Designing a minibinder against a GNAT family acetyltransferase

The surface this binder covers, on an acetyltransferase (GNAT) family protein from Umboniibacter, consists of a short helix, the loop leading into it and neighbouring strands, with positively charged side chains to one side. All structures here are computer models, and every effect on binding is predicted from them rather than measured.

The target sequence is MSEAVTVYYLAIESADFVAVSSQPEGCEIKQSTQSVGALNAFFYRWVGADWGWTDKLELTSEQWQTHAEGCELWIIYDRGTPAGYFELATEKGVTDLQYFGLAPHAVGRGLGKFALEFAIAQGLLRSPKLTVNTCTWDHPAALPNYLARGFKPLYQEVEQRE

The starting binder, 85 residues long, is MRPKTVEEIAEEIFEELEERGGDVTDEEILEVVREIMDENFPDEPSTADALAGMLKFMISFFEGKAPKYSKYFRKMRNVIEELER

Here is the predicted structure of the unmutated complex.
């Protein structure tokens, strides 16, 4: 039996951005300086495991490398251990927050809120507008967290999924 | 056994407000939202800004689509203002 899934599309501009977090002790966020598709593939599988991120599991190493060359990979560290990631991709003057999430071991320490604010700040340095989309199947706090940071709804789509 | 969606959590909040008779104060709305979010996110404290984010979701995606809940949205805006003070 199919299930309806809503995909929410949102955008944020600097005037609406709300940043309230202090950087957690031991938290560092660093851009991966070389495009290495295996890193993107690792984080995608690791972070997305609980949230049904499945559409890129079949990508070849070459396809992952092409993906990596089209975006910025940012790694969230907690006291020296990778704890999550996000990807930024800029196209035609608009930046998209393609993926954002924490690894399972890292939830509950305040990293996610700070890292999201950091990611938005980085995205808004690349373009006047940063976009994100999220769906019914993602972490249920994701959409409220985006709205709390100043993302505004653009539109939504309802999909039927088997 | 799947995790509840954000929409399902919002419906739980509306249903609890209805169970209290629907004539709730701003403080009662905040109490209900906090209680249900704490139940659904037990490993993370429900901060003022998480509560405000949930209320913004409820207003953004239910006002105008769920007229039976229309009595709550002005008070939800009041609660957001208080949380962001």
């Amino acid at each position: 039996m199919s299930e309806a899934v809503t995909v929410y599309y949102l955008a944020i501009e600097s005037a609406d951005f709300v940043a309230v977090s202090s950087q957690p002790e031991g938290c560092e966020i660093k851009q991966s300086t070389q495009s290495v598709g295996a890193l993107n593939a690792f984080f995608y599988r690791w972070v997305g495991a609980d949230w049904g991120w499945t559409d890129k599991l079949e990508l070849t190493s070459e396809q992952w490398q092409t993906h990596a060359e089209g975006c910025e990979l940012w790694i969230i560290y907690d006291r020296g251990t990778p704890a999550g990631y996000f990807e930024l991709a800029t196209e035609k003057g608009v930046t998209d927050l393609q993926y954002f999430g924490l690894a399972p071991h890292a939830v509950g320490r305040g990293l996610g809120k700070f890292a999201l604010e950091f990611a938005i700040a980085q995205g808004l340095l690349r373009s006047p507008k940063l976009t994100v989309n999220t769906c019914t199947w993602d972490h249920p706090a994701a959409l409220p967290n985006y709205l709390a940071r100043g993302f505004k709804p653009l539109y939504q789509e309802v999909e039927q999924r088997e | 056994m799947r995790p509840k969606t954000v929409e399902e959590i919002a419906e739980e909040i509306f249903e609890e407000l209805e169970e209290r008779g629907g004539d709730v104060t701003d403080e009662e709305i905040l109490e209900v939202v906090r209680e249900i979010m704490d139940e659904n996110f037990p490993d993370e404290p429900s901060t003022a800004d998480a509560l405000a984010g949930m209320l913004k979701f409820m207003i953004s995606f239910f006002e105008g689509k769920a007229p039976k809940y229309s009595k709550y949205f002005r008070k939800m805006r009041n609660v957001i203002e208080e949380l962001e003070r």

Initially, the binder's Val6, Ile9 and Phe41 gather around the target's Pro140, while its Phe57 and Phe61 lie against the target's Tyr8 and Leu143. Every change below is to the binder, and each variant is compared with the baseline, the best design up to that point.

What happens when p.Val6Ile, p.Asp49Gln and p.Ser60Trp are combined? The modelled interaction gets much weaker, and no reliable binding arrangement emerges. In the baseline, Val6 in the first helix rests on the target's Pro140 and Pro144, and Ser60 grazes its Pro153. Asp49, in the third helix, forms salt bridges with the target's Lys113 and Arg149, which neutral glutamine cannot do. Either lost charge or added bulk could be responsible.

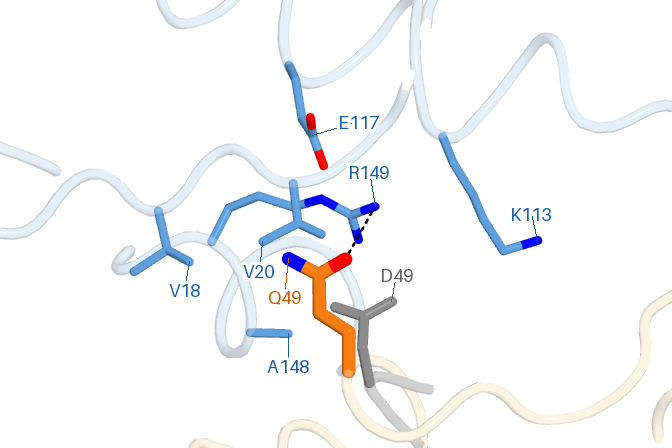
The p.Asp49Gln change near target Lys113 and Arg149, with the old side chain gray, the new one orange and target residues blue. Here and below, any dashes link polar atoms that lie close in one sampled model; the text goes by what most predictions agree on, which may be fewer bonds.

How do p.Pro3Ile, p.Ile9Val and p.Gly53Ser fare? They bring a large predicted loss, leaving the binder's placement uncertain. Pro3 originally meets the target's Trp51, Ile9 covers its Pro140, and Gly53 skims its Pro144, Leu147 and Ala148. Valine offers less nonpolar surface, and serine may crowd the close approach that glycine allows.

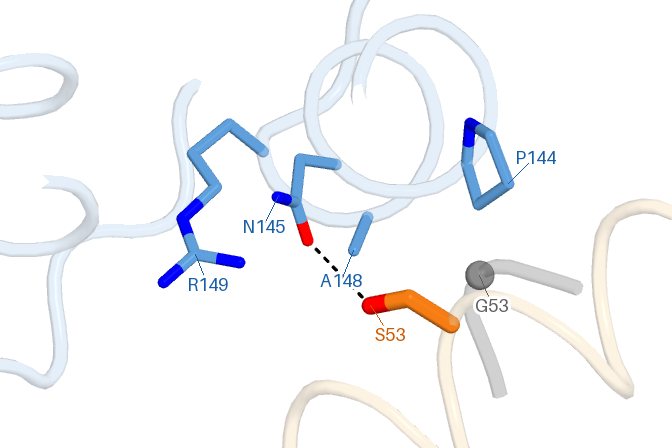
The p.Gly53Ser change beside target Pro144, Asn145, Ala148 and Arg149.

What does p.Val6Leu do alone? The modelled interface deteriorates sharply, and no dependable pose remains. Leucine is nonpolar like valine, but it is longer and branches farther from the backbone. The space against the target's Pro140 and Pro144 therefore seems sensitive to shape.

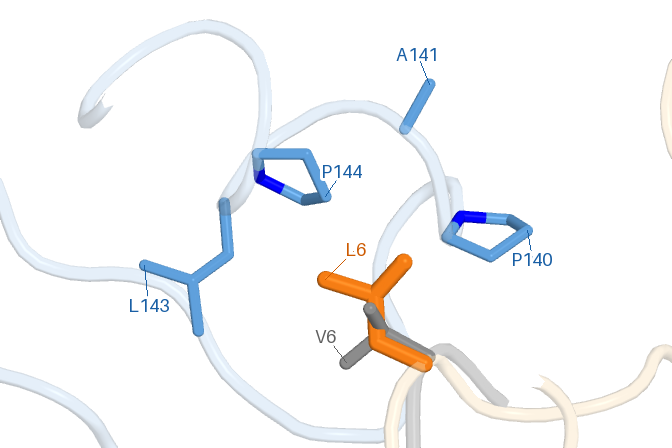
The p.Val6Leu variant overlaid on the earlier pose, near target Pro140 and Pro144.

Does p.Glu44Gln make a difference? It comes out behind in the prediction. This loop glutamate brushes the target's Val107 and Gly108, whereas glutamine brushes only Gly108. The negative charge may matter, but such faint contacts do not explain the result.

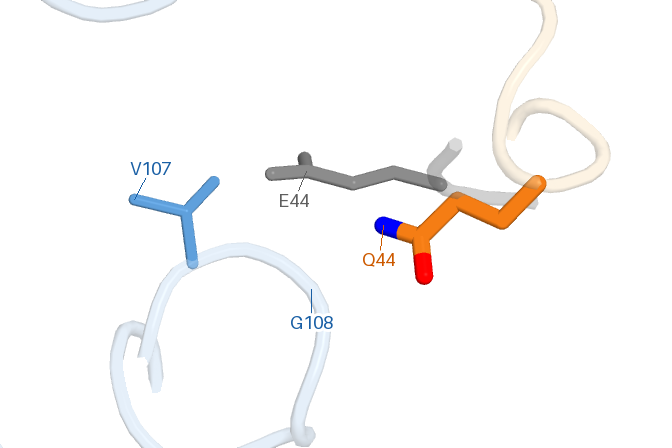
The p.Glu44Gln change beside target Val107 and Gly108.

What about p.Arg2Tyr, p.Val6Phe and p.Met54Val? This variant is a far poorer predicted binder, with no trustworthy pose. Arg2 has no lasting target contact in the baseline, and Met54 only grazes the target's Pro144. An aromatic ring may not fit Val6's place against the target prolines, though the other changes could contribute.

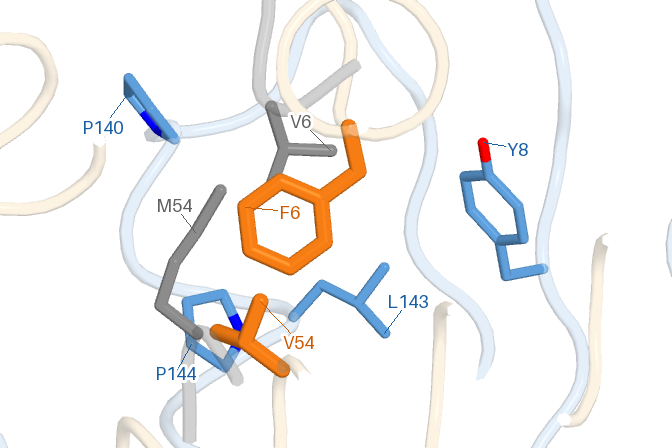
The p.Val6Phe and p.Met54Val changes near target Tyr8, Pro140, Leu143 and Pro144.

Where do p.Asp49Ser, p.Phe61His and p.Pro67Lys lead? The predicted loss is large, and the complex cannot be modelled with confidence. Serine removes Asp49's charge, while histidine puts a more polar ring where Phe61 meets the target's Tyr8, Leu143 and Pro153. Pro67 makes no regular target contact but may shape its own loop.

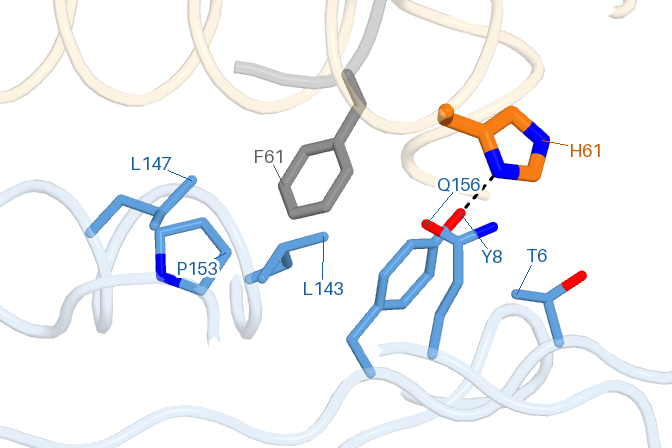
The p.Phe61His change among target Tyr8, Leu143, Pro153 and Gln156.

How does the binder respond to p.Thr5Glu, p.Asp49Ser and p.Met54Tyr? Its modelled interaction gets much weaker, without a settled pose. Thr5, which lies against the target's Thr136, gives way to a charged residue, and a bulky ring replaces Met54 near its Pro144. The repeated removal of Asp49 suggests that its salt bridges matter, although it never changes alone.

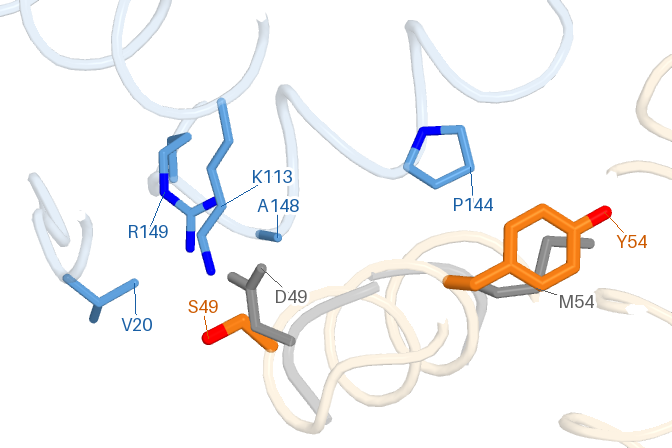
The p.Asp49Ser and p.Met54Tyr variant overlaid on the earlier pose, near target Lys113, Pro144 and Arg149.

What follows from p.Met37Trp? The modelled interface improves, and this variant becomes the baseline. Methionine in the second helix has no consistent target contact, but tryptophan reaches the target's Ala141 and Pro144, and the binder's Met54 now settles against Pro144 too. A broad aromatic face suits proline and probably covers nonpolar surface that was exposed.

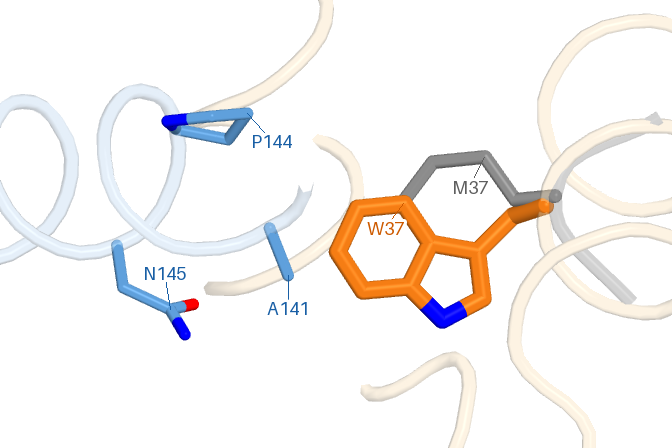
The p.Met37Trp change beside target Ala141, Pro144 and Asn145.

What is the effect of p.Gly53Phe, p.Phe57Ser and p.Lys65Met? The variant falls far behind in the prediction, with no reliable placement. A ring arrives where Gly53 passes close to the target helix, while Phe57 loses the ring that covers the target's Tyr8 and Leu143. Crowding and a gap are both plausible causes. Lys65 has only slight contact with the target's Gln156 in this baseline.

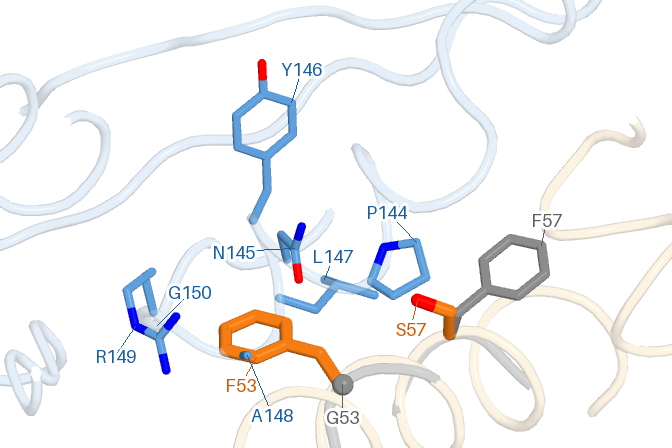
The p.Gly53Phe and p.Phe57Ser variant overlaid on the earlier pose, near target Pro144, Leu147 and Ala148.

And p.Phe41Pro with p.Glu44Asp and p.Phe57Asp? The modelled interface deteriorates greatly, and its geometry becomes uncertain. Proline replaces the ring lying on the target's His139, Pro140 and Ala141, and aspartate shortens a side chain that just reaches His139. At position 57, a charge faces the target's Tyr8 and Leu143, which is likely to be costly.

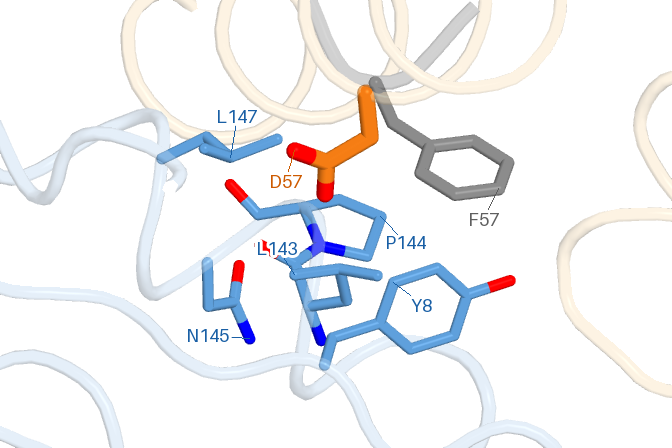
The p.Phe57Asp change overlaid on the earlier pose, near target Tyr8, Leu143 and Leu147.

What comes of p.Glu7Asp, p.Phe41Met and p.Tyr72Asn? The result is a better predicted binder, and all three changes enter the baseline. Asp7 keeps the hydrogen bond to the target's Tyr8, but loses glutamate's packing there and its bond to Thr136. Met41 retains phenylalanine's partners, and the binder's Glu44 now rests against the target's His139 and Ala141. Position 72 stays out of contact. Flexible methionine may let the loop sit closer, but no single change can be credited.

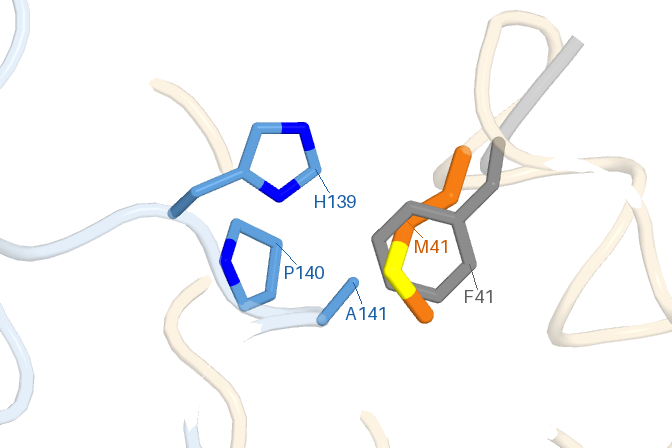
The p.Phe41Met change against target His139, Pro140 and Ala141.

How do p.Arg2Gln, p.Val6Asn and p.Met41Phe compare? They give a large predicted loss. Gln2 lacks the salt bridge that Arg2 makes in this baseline with the target's Glu3. Asn6 hydrogen-bonds to the backbone of the target's Pro140 and touches Leu143, but leaves Pro144. Phe41 keeps methionine's partners, while the binder's Glu44 loses the target's Ala141. A new hydrogen bond is thus no guarantee of a predicted gain.

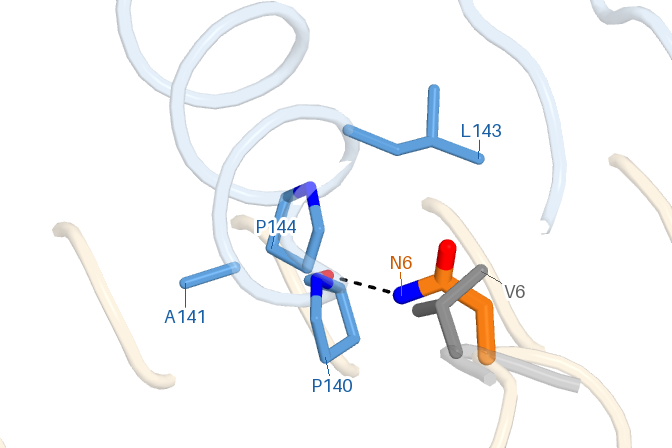
The p.Val6Asn change near target Pro140, Leu143 and Pro144.

Does p.Arg77Glu alter the picture? The prediction is essentially unchanged, and the baseline stays. Neither side chain at this fourth-helix position engages the target. The binder's Phe61 loses contact with the target's Tyr8, Pro153 and Gln156, hinting that those contacts are dispensable.

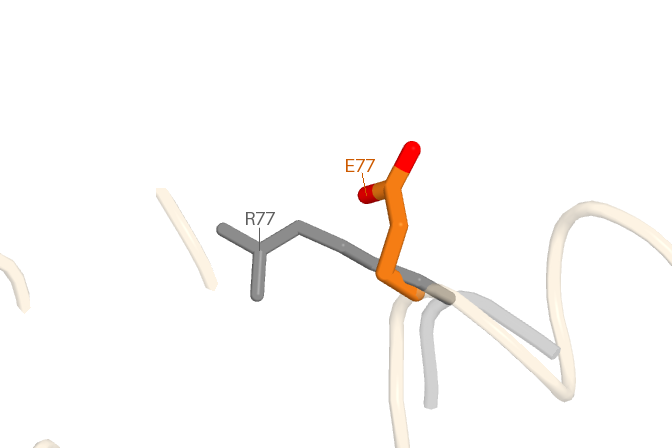
The p.Arg77Glu change, with no target residue close enough to draw.

What does p.Ser60Val do? It comes out about level and is not kept. Valine rests on the target's Pro153, which serine only grazes. The binder's Asp7 and Phe57 gain the target's Thr136 and Leu147 respectively, but Phe61 again loses its partners. These shifts may offset one another.

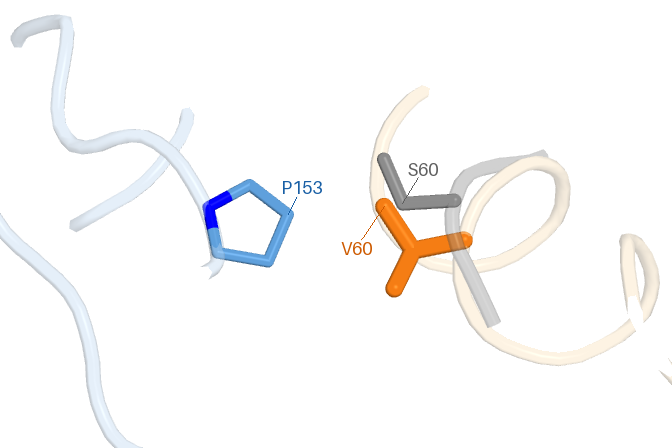
The p.Ser60Val change beside target Pro153.

How does p.Trp37Tyr turn out? The modelled interaction gets weaker. Tyrosine gives up the target's Pro144 and only skims its Ala141 and Asn145. The binder's Met41 also loses the target's His139, and Glu44 loses both His139 and Ala141. Tryptophan's larger ring system seems to cover this patch and support the adjoining binder loop in a way that tyrosine cannot.

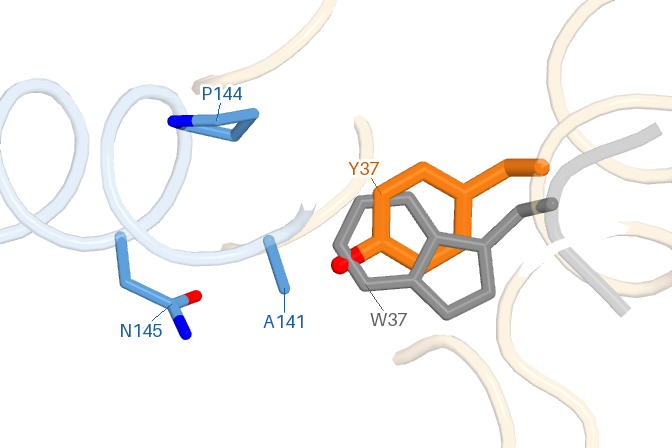
The p.Trp37Tyr change near target Ala141, Pro144 and Asn145.

What happens with p.Asp26Glu, p.Thr47Asp and p.Ala50Ser? They come out ahead in the prediction and are all carried forward. Unlike threonine, Asp47 forms a salt bridge with the target's Lys113. Ser50 hydrogen-bonds to that lysine, whereas alanine only brushed the target's Pro144 and Asn145. The binder's Asp49 also nestles against the target's Val20 and Lys113, while position 26 stays out of contact. Surrounding the lysine with oxygen atoms is the likely benefit, though the changes are not separated.

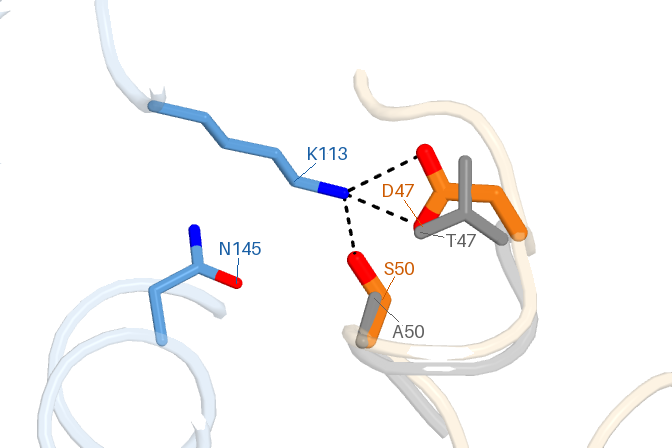
The p.Ala50Ser and p.Thr47Asp changes near target Lys113 and Asn145.

What do p.Asp38Arg, p.Phe61Ile and p.Ala66Ser bring? The modelled interaction is about as strong as before, so the baseline stands. Positions 38 and 66 engage the target neither before nor after. Ile61 keeps the target's Tyr8 but lets go of Pro153 and Gln156, again suggesting latitude at this edge.

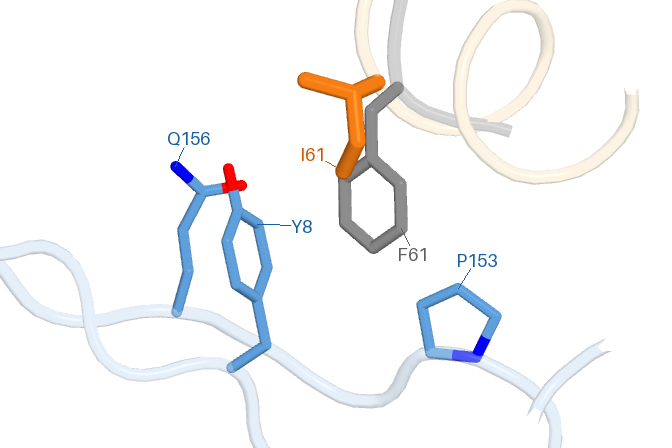
The p.Phe61Ile change near target Tyr8, Pro153 and Gln156.

The best design overall carries p.Glu7Asp, p.Asp26Glu, p.Met37Trp, p.Phe41Met, p.Thr47Asp, p.Ala50Ser and p.Tyr72Asn. It is a far better predicted binder than the starting design, with a confidently modelled interface.

Its sequence is MRPKTVDEIAEEIFEELEERGGDVTEEEILEVVREIWDENMPDEPSDADSLAGMLKFMISFFEGKAPKYSKNFRKMRNVIEELER

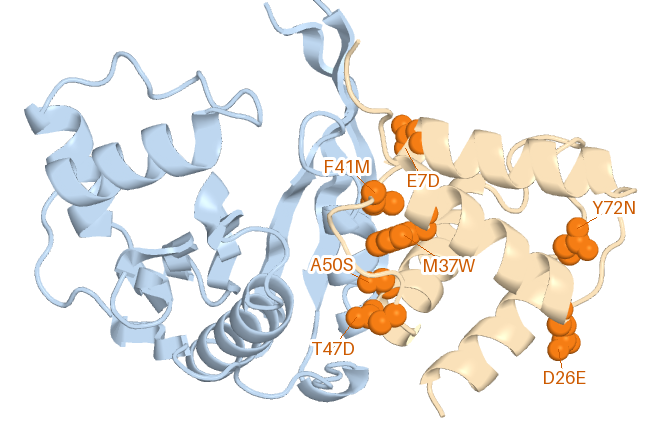
The whole final complex, with the target pale blue, the binder pale orange and side chains that differ from the start as orange spheres.

The predictions favor closely fitted nonpolar cover over the target's Pro140, Ala141 and Pro144. On the binder, that means valine at position 6 and tryptophan at 37, both supported by single changes, alongside Ile9 and Met41. The binder's Phe57 covers the target's Tyr8, Leu143 and Leu147, and Asp7 hydrogen-bonds to Tyr8. Around the target's Lys113, the models favor the binder's Asp47, Asp49 and Ser50, with Asp49 also pairing with Arg149. Glutamate is preferred to glutamine at binder position 44, while positions 60, 61 and 77 allow some variation.

The clearest things to avoid, by these predictions, are a longer side chain at binder position 6 and a smaller ring at 37. Evidence from combined changes also argues against removing the charge at 49, enlarging Gly53 or placing a small polar residue at 57.